How can a small protein hold on to a surface that mixes greasy side chains with exposed backbone? Nonpolar patches need covering, while backbone groups need hydrogen-bond partners to replace the water they lose. That was the problem posed by this site on a TonB C-terminal domain-containing protein from Mesorhizobium.

The target sequence was: MRFLMTSLLVVCSVSAHARQAVSVERIGGCLVLPVAAVDNHVKAIFEVTLDKAGKVKSVTVVSYGPHSEAAAKAAQQLTKSIQRCWPPGVKTSPMRITVDLSKI

The starting design, a 72-residue minibinder, was: NLSNEEIKIILKIIRKLIKQPEYWPEAYRILVRLRDKFPLSEENEKDIDELMKEIREKMLKSGEMKITLEPV

This is the structural model for those sequences.
């Protein structure tokens, strides 16, 4: 009995890790990158909160770089894309998402 | 001023260019401009959206674009 419960916990942990990787891929395939984000090599951190129903309640910019008006506008535009692209399987709230284009 | 046939030619060129990672940012920029500035056939609009998605996926897979999720 205890070995079956231990084995189930290990299988569940692997499945959760795989589900997180799938969620990152779905977000990356969905995000609309503003031209300014690509041009300015923007790296931005966002905080996402969900309501009781698991729908996105807010997406706010925590930080962004480089520090310029173009990057600030690009980060703000990304908040709308993140909200549209948030996968229903990610239910942790609050969650931080980093979008990093600094190496493009 | 670009016709749908001219846009098809540009998209074929872009498909060849994106085989080389150094061209991904420029290809993406061109696709956004084509989508935003020209009336598009249904076929061209779909092809542009698919190419933009393909470039994002390539950048994510290569590590040039990184997305991370962390609980607060």
């Amino acid at each position: 009995m205890r070995f079956l419960m231990t084995s189930l916990l290990v299988v569940c942990s692997v499945s959760a890790h795989a589900r997180q990787a799938v969620s990152v891929e779905r977000i990356g395939g969905c995000l609309v990158l503003p031209v300014a984000a690509v041009d300015n090599h923007v790296k931005a951190i966002f905080e996402v909160t969900l309501d009781k129903a698991g729908k996105v309640k807010s997406v706010t910019v925590v930080s962004y770089g480089p520090h310029s008006e173009a990057a600030a506008k690009a980060a703000q535009q990304l908040t709308k894309s993140i909200q549209r692209c948030w996968p229903p399987g990610v239910k942790t709230s609050p969650m931080r998402i980093t979008v990093d284009l600094s190496k493009i | 001023n670009l016709s749908n046939e001219e846009i098809k030619i540009i998209l074929k060129i872009i498909r060849k260019l994106i085989k080389q990672p150094e061209y991904w940012p420029e290809a993406y920029r061109i696709l956004v401009r084509l989508r935003d500035k020209f009336p598009l056939s249904e076929e061209n609009e779909k092809d542009i959206d698919e190419l933009m998605k393909e470039i994002r996926e390539k950048m994510l897979k290569s590590g040039e674009m990184k997305i991370t999720l962390e609980p607060v």

Nothing was measured in a lab, and every structure and outcome here came from a computer prediction.

At the start, the binder's second and third helices lay against target residues including G29, L33, V35, V38 and I104. A loop then led into a terminal strand, which paired with the target's backbone between P94 and D100. Each variant was made from the incumbent, the best design so far, and compared with it.

The first variant, E64P, replaced a glutamate in the binder's loop that only grazed target D100, L101, K103 and I104. Predicted binding was about the same. The proline rested against target I104, while binder I67 lost its contact with target I27. The loop apparently tolerated a stiffer, uncharged residue.

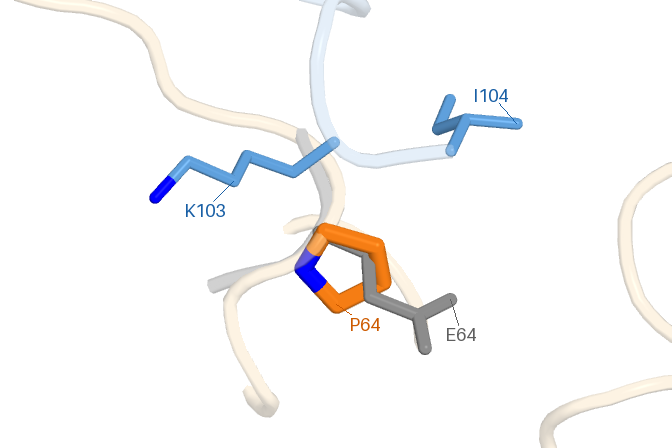
E64P near target K103 and I104, with the old side chain in gray, the new one in orange and target residues in blue. Only one of the repeated predictions is pictured each time, with dashes for its possible hydrogen bonds; a bond that most other predictions lack is treated as absent in the text.

T68R+V72L altered the strand. Binder T68 had shared backbone hydrogen bonding with target T98, and V72 had done so with target P94 while packing against E47, P94, M95 and R96. The pair was expected to leave affinity essentially unchanged. Both backbone links survived, although L72 did not pack against target M95. Because strand pairing uses main-chain atoms, it can plausibly accommodate quite different side chains.

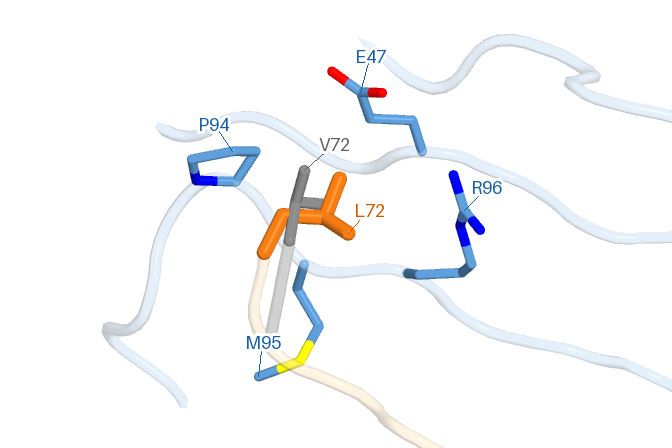
V72L beside target E47, P94, M95 and R96.

E64D+I67K shortened the loosely engaged loop glutamate and replaced a strand isoleucine that had nestled against target V24, I27 and I97. This variant was predicted to bind far worse. It could not be placed reliably on the target, so there were no new contacts to interpret. A charged lysine facing a nonpolar patch was the likelier cause, but this pair alone could not separate the two replacements.

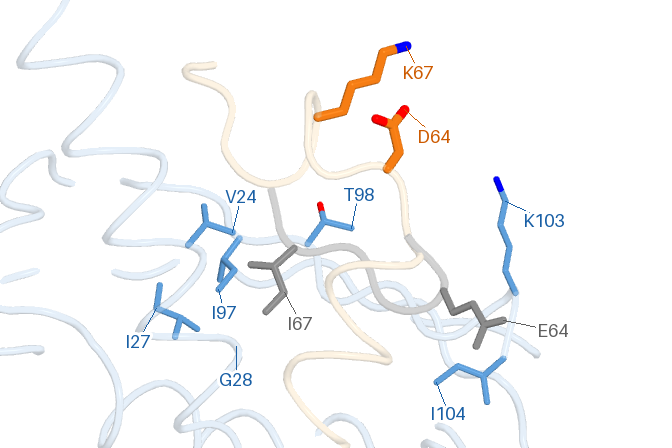
I67K and E64D overlaid on the incumbent's pose, with target residues including V24, I27, I97 and I104.

E45Q removed a charge from the binder's third helix, at a position with no lasting contact with the target. Expected affinity held steady. The glutamine also stayed out of the interface, which probably explains why the charge mattered so little.

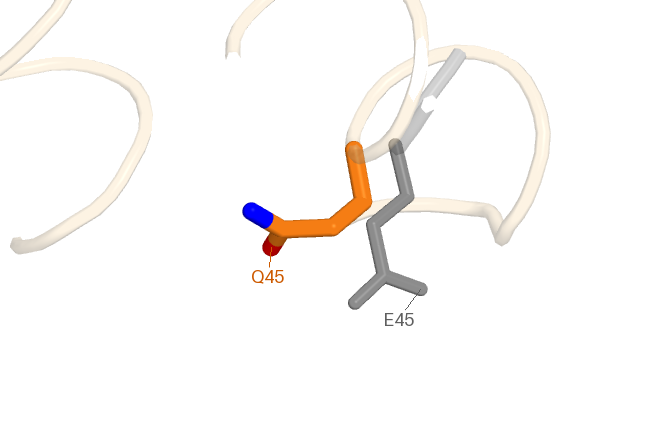
E45Q, with no target residue near enough to be shown.

In G63D+V72F, a loop glycine without a stable target contact became aspartate, and the terminal valine, hydrogen-bonded to target P94, became phenylalanine. Together they were expected to reduce affinity. D63 brushed target K103, and F72 kept the valine's packing partners but lost the backbone bond. Binder P71 also came away from target M95, although binder E70 gained a salt bridge to target R96. The bulky ring may have unsettled the strand's end, or the loop may have needed glycine's flexibility.

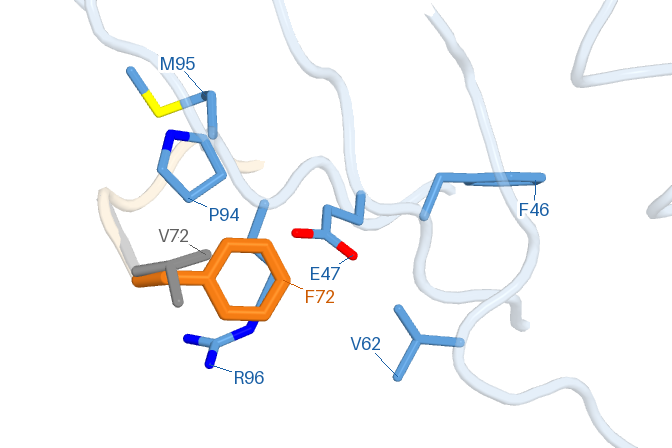
V72F among target residues including E47, P94, M95 and R96.

L60M+G63F changed the same glycine along with a third-helix leucine that had leaned on target V24. The prediction was for much worse binding. Yet M60 reached target V24 and G28, F63 skimmed target K103, and binder L69 gained target M95, so the contacts did not explain the drop. Glycine can adopt backbone shapes that strain other residues, which might account for both variants at position 63, but neither isolated it.

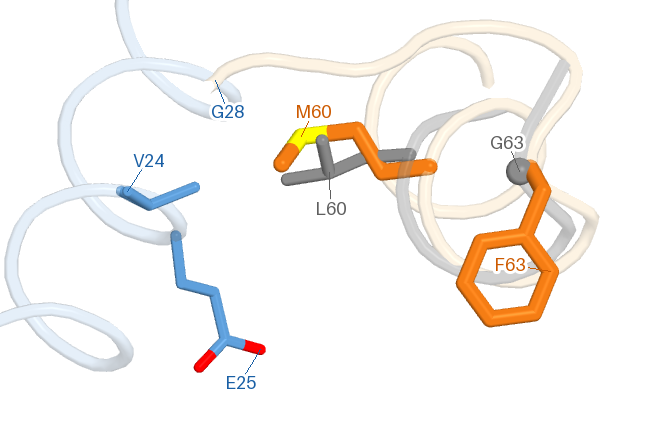
L60M and G63F, shown with target V24, E25 and G28.

Y28I+L60S involved both contacting helices. Binder Y28 had packed against target L33 and V38 and hydrogen-bonded to the backbone of L33, while L60 had covered target V24. A large reduction in affinity was predicted. I28 only just reached target V38, and S60 had no consistent partner. Isoleucine lacks tyrosine's reach and hydroxyl, and serine offers little nonpolar surface, so either replacement could have contributed.

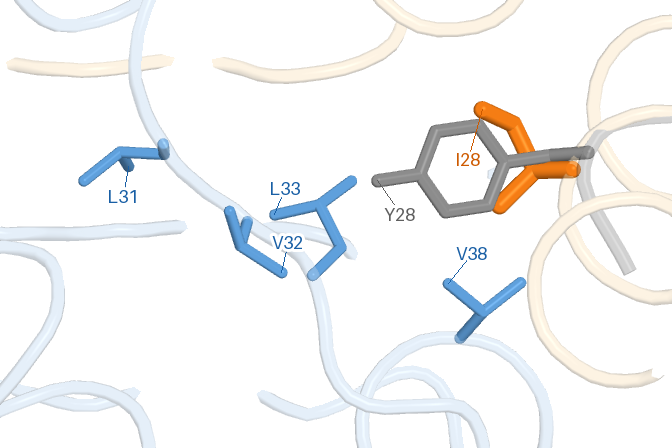
Y28I facing target L31, V32, L33 and V38.

I67V trimmed one carbon from the strand residue that sat against target V24, I27 and I97. The variant was predicted to bind about as well as the incumbent. Valine kept V24 and I97 but let go of I27, and binder L69 picked up target M95. A slightly smaller side chain seemed acceptable here when it remained nonpolar.

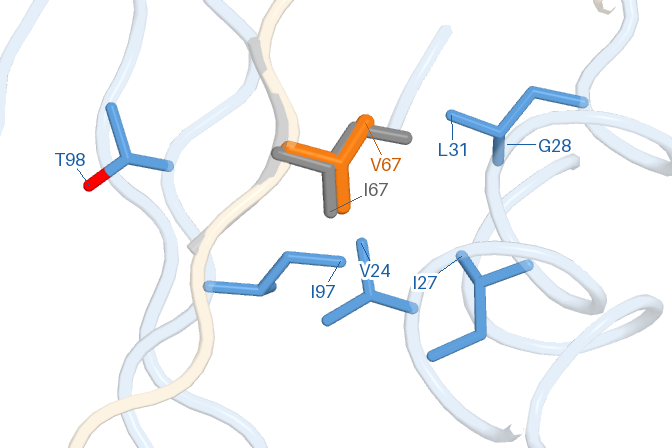
I67V with surrounding target residues, including V24, I27 and I97.

P39D replaced a proline in a binder loop that did not steadily engage the target. It made no appreciable difference to predicted binding. The aspartate found no regular partner either, consistent with a position outside the interface. The starting design was still the incumbent.

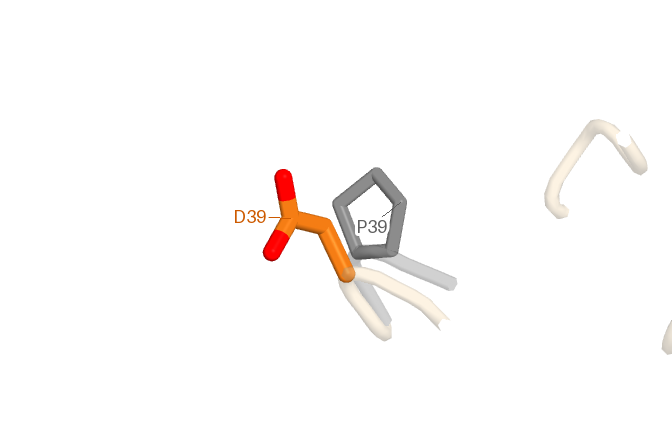
P39D, with the old binder overlaid on the new pose and no target residue close enough to draw.

E57L exchanged a third-helix glutamate, which had barely reached target G29, for leucine. This variant was predicted to bind better and became the incumbent. The leucine settled onto G29. Glycine has no side chain and leaves a shallow spot on a helix, which a nonpolar group can probably cover more cheaply than a carboxylate that prefers to stay in water.

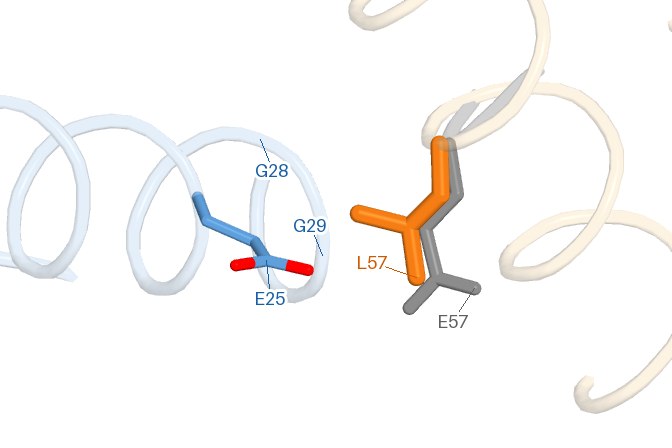
E57L opposite target E25, G28 and G29.

With E57L in place, M59W enlarged a nearby binder residue that had touched target I104. The replacement was expected to enhance affinity, and it too was carried forward. Tryptophan spanned target L33, V38 and I104. Around it, binder E64 closed in on I104 while binder P25 drew back. The broad indole ring likely covered this nonpolar patch more fully than a slender methionine could.

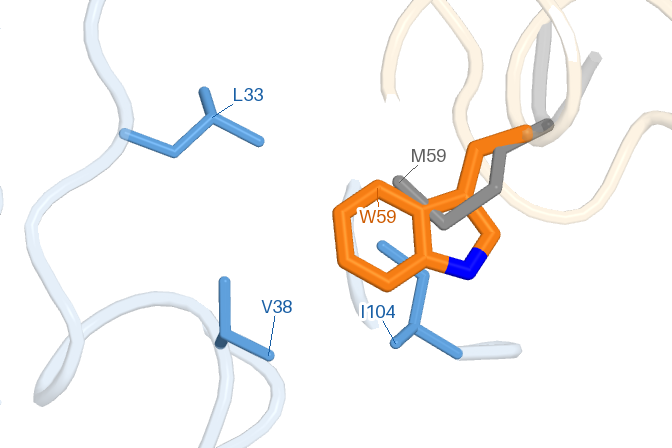
M59W with target L33, V38 and I104.

R29M+L60V replaced a second-helix arginine, which had lain against target V35 and formed a salt bridge with target D39, and shortened the leucine over target V24. Binding was predicted to be worse. M29 met target V35 and V38 but could not form the salt bridge, and V60 made only glancing contact with target V24 and G28. Binder Y28 also lost its hydrogen bond to target L33, and W59 its packing against target V38. The missing charge, the shorter reach at position 60, or both may have been responsible.

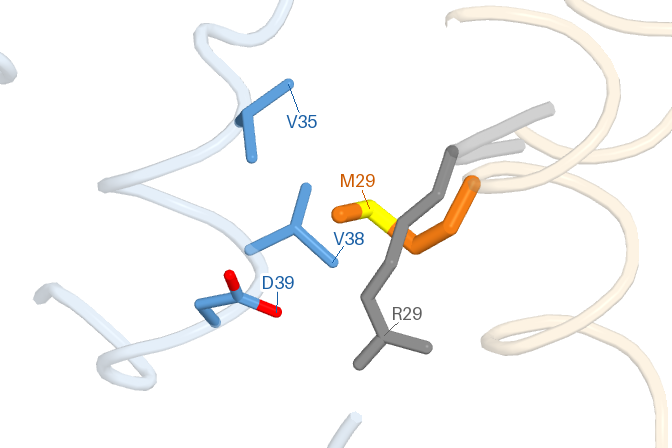
R29M alongside target V35, V38 and D39.

K66T changed a strand lysine that had paired through its backbone with target D100 and sat near the like charge of target K103. No real change in affinity was expected. Threonine preserved the pairing, while binder R29 slipped off target V35. Any repulsion between the lysines was probably minor.

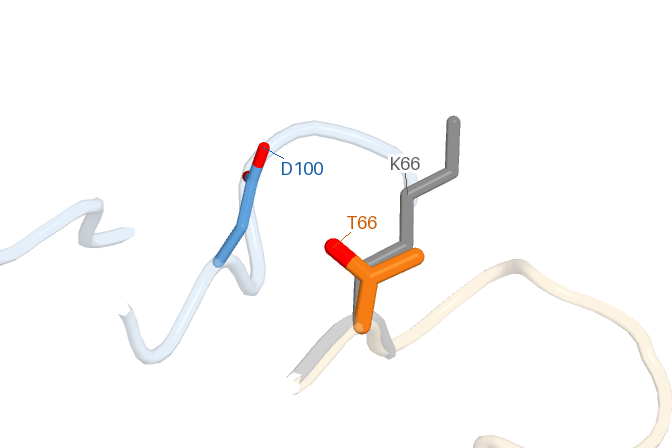
K66T next to target D100.

I67K was then tried alone, at the strand position that contacted target V24, I27 and I97. It was predicted to bind far worse than the incumbent. The lysine lay against target I27, G28, L31 and V99, having left V24 and I97, and binder R56 gained a contact with target V32. Since valine had been tolerated, the likely problem was putting a long, charged side chain into nonpolar surroundings. This also suggested that I67K was enough to explain the result for E64D+I67K.

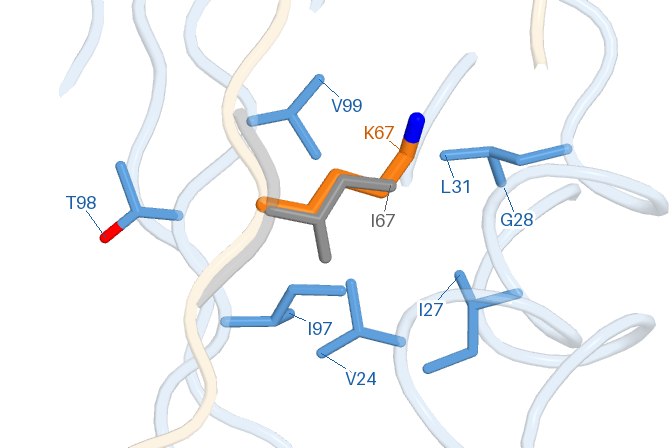
I67K amid target residues including V24, I27, L31, I97 and V99.

T68E put a negative charge on the binder residue whose backbone paired with target T98. Predicted affinity stayed roughly where it was, and the pairing persisted. Threonine, arginine and glutamate had all been accommodated, suggesting that this position contributed mainly through its main chain.

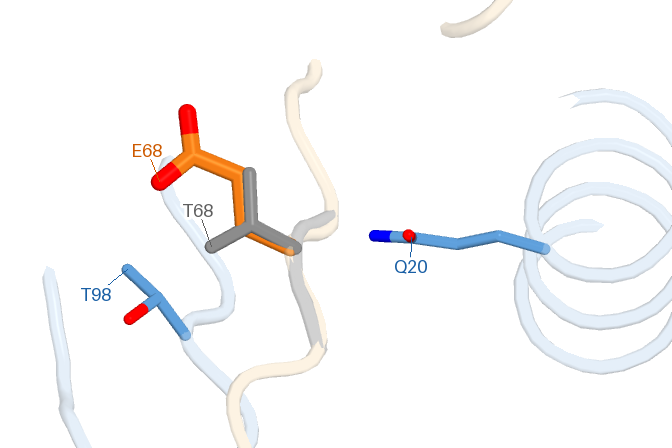
T68E near target Q20 and T98.

P25K+R56N changed one residue in each contacting helix. Binder P25 had been only lightly touching target I104. R56 had hydrogen-bonded to the backbone of target G28, G29 and L31 and packed against L31 and L33. The variant was predicted to bind better, so both replacements were kept. K25 lay along target V38 and I104 and hydrogen-bonded to the backbone of I104, while N56 retained the bonds to target G28 and L31.

Elsewhere, binder M52, L57 and M65 gained contacts with target V32, E25 and G28, respectively, while binder R29, W59 and I67 lost theirs with target V35, V38 and I27. Lysine's reach may have added an anchor, and the compact asparagine may have let the third helix settle closer, but neither could be credited alone.

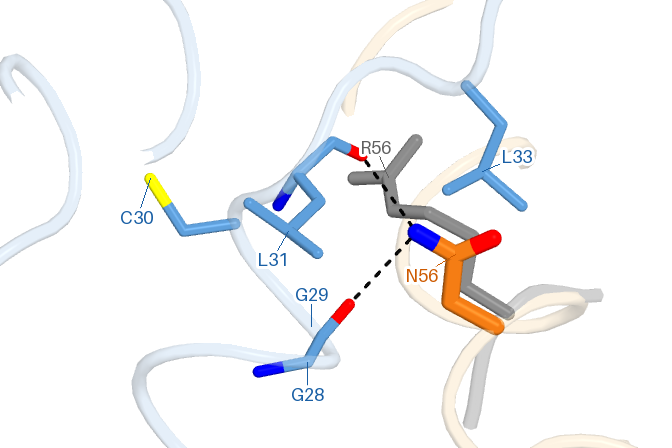
R56N against target G28, G29, C30, L31 and L33.

The best design overall carried P25K+R56N+E57L+M59W. Its interface was modelled with confidence, and it was predicted to bind far better than the starting design.

Its sequence was: NLSNEEIKIILKIIRKLIKQPEYWKEAYRILVRLRDKFPLSEENEKDIDELMKEINLKWLKSGEMKITLEPV

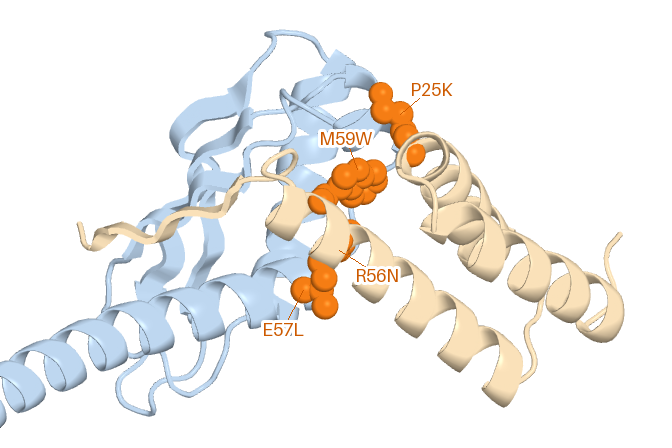
The whole final complex, with the target in pale blue, the binder in pale orange and side chains that differ from the start as orange spheres.

Against this target, the predictions favored a paired strand backed by nonpolar packing. Binder positions 66, 68, 70 and 72 supplied the backbone hydrogen bonds, and positions 66 and 68 accepted other polar side chains. Position 67 called for a branched nonpolar residue, isoleucine or valine, against target V24 and I97, with binder L69 packing beside it.

On the helices, the predictions favored leucine at 57 over target G29 and tryptophan at 59 against target L33 and I104, each supported by a single replacement. Lysine at 25 and asparagine at 56, both bonding to target backbone, were favored as a pair. The evidence for keeping binder Y28 with its ring and hydroxyl, R29 with its salt bridge to target D39, L60 and G63 was less direct, because each was changed only alongside another residue. The same caution applied to the case against phenylalanine at 72, where valine or leucine served. The clearest thing to avoid was lysine at 67, where a charge faced the target's nonpolar surface.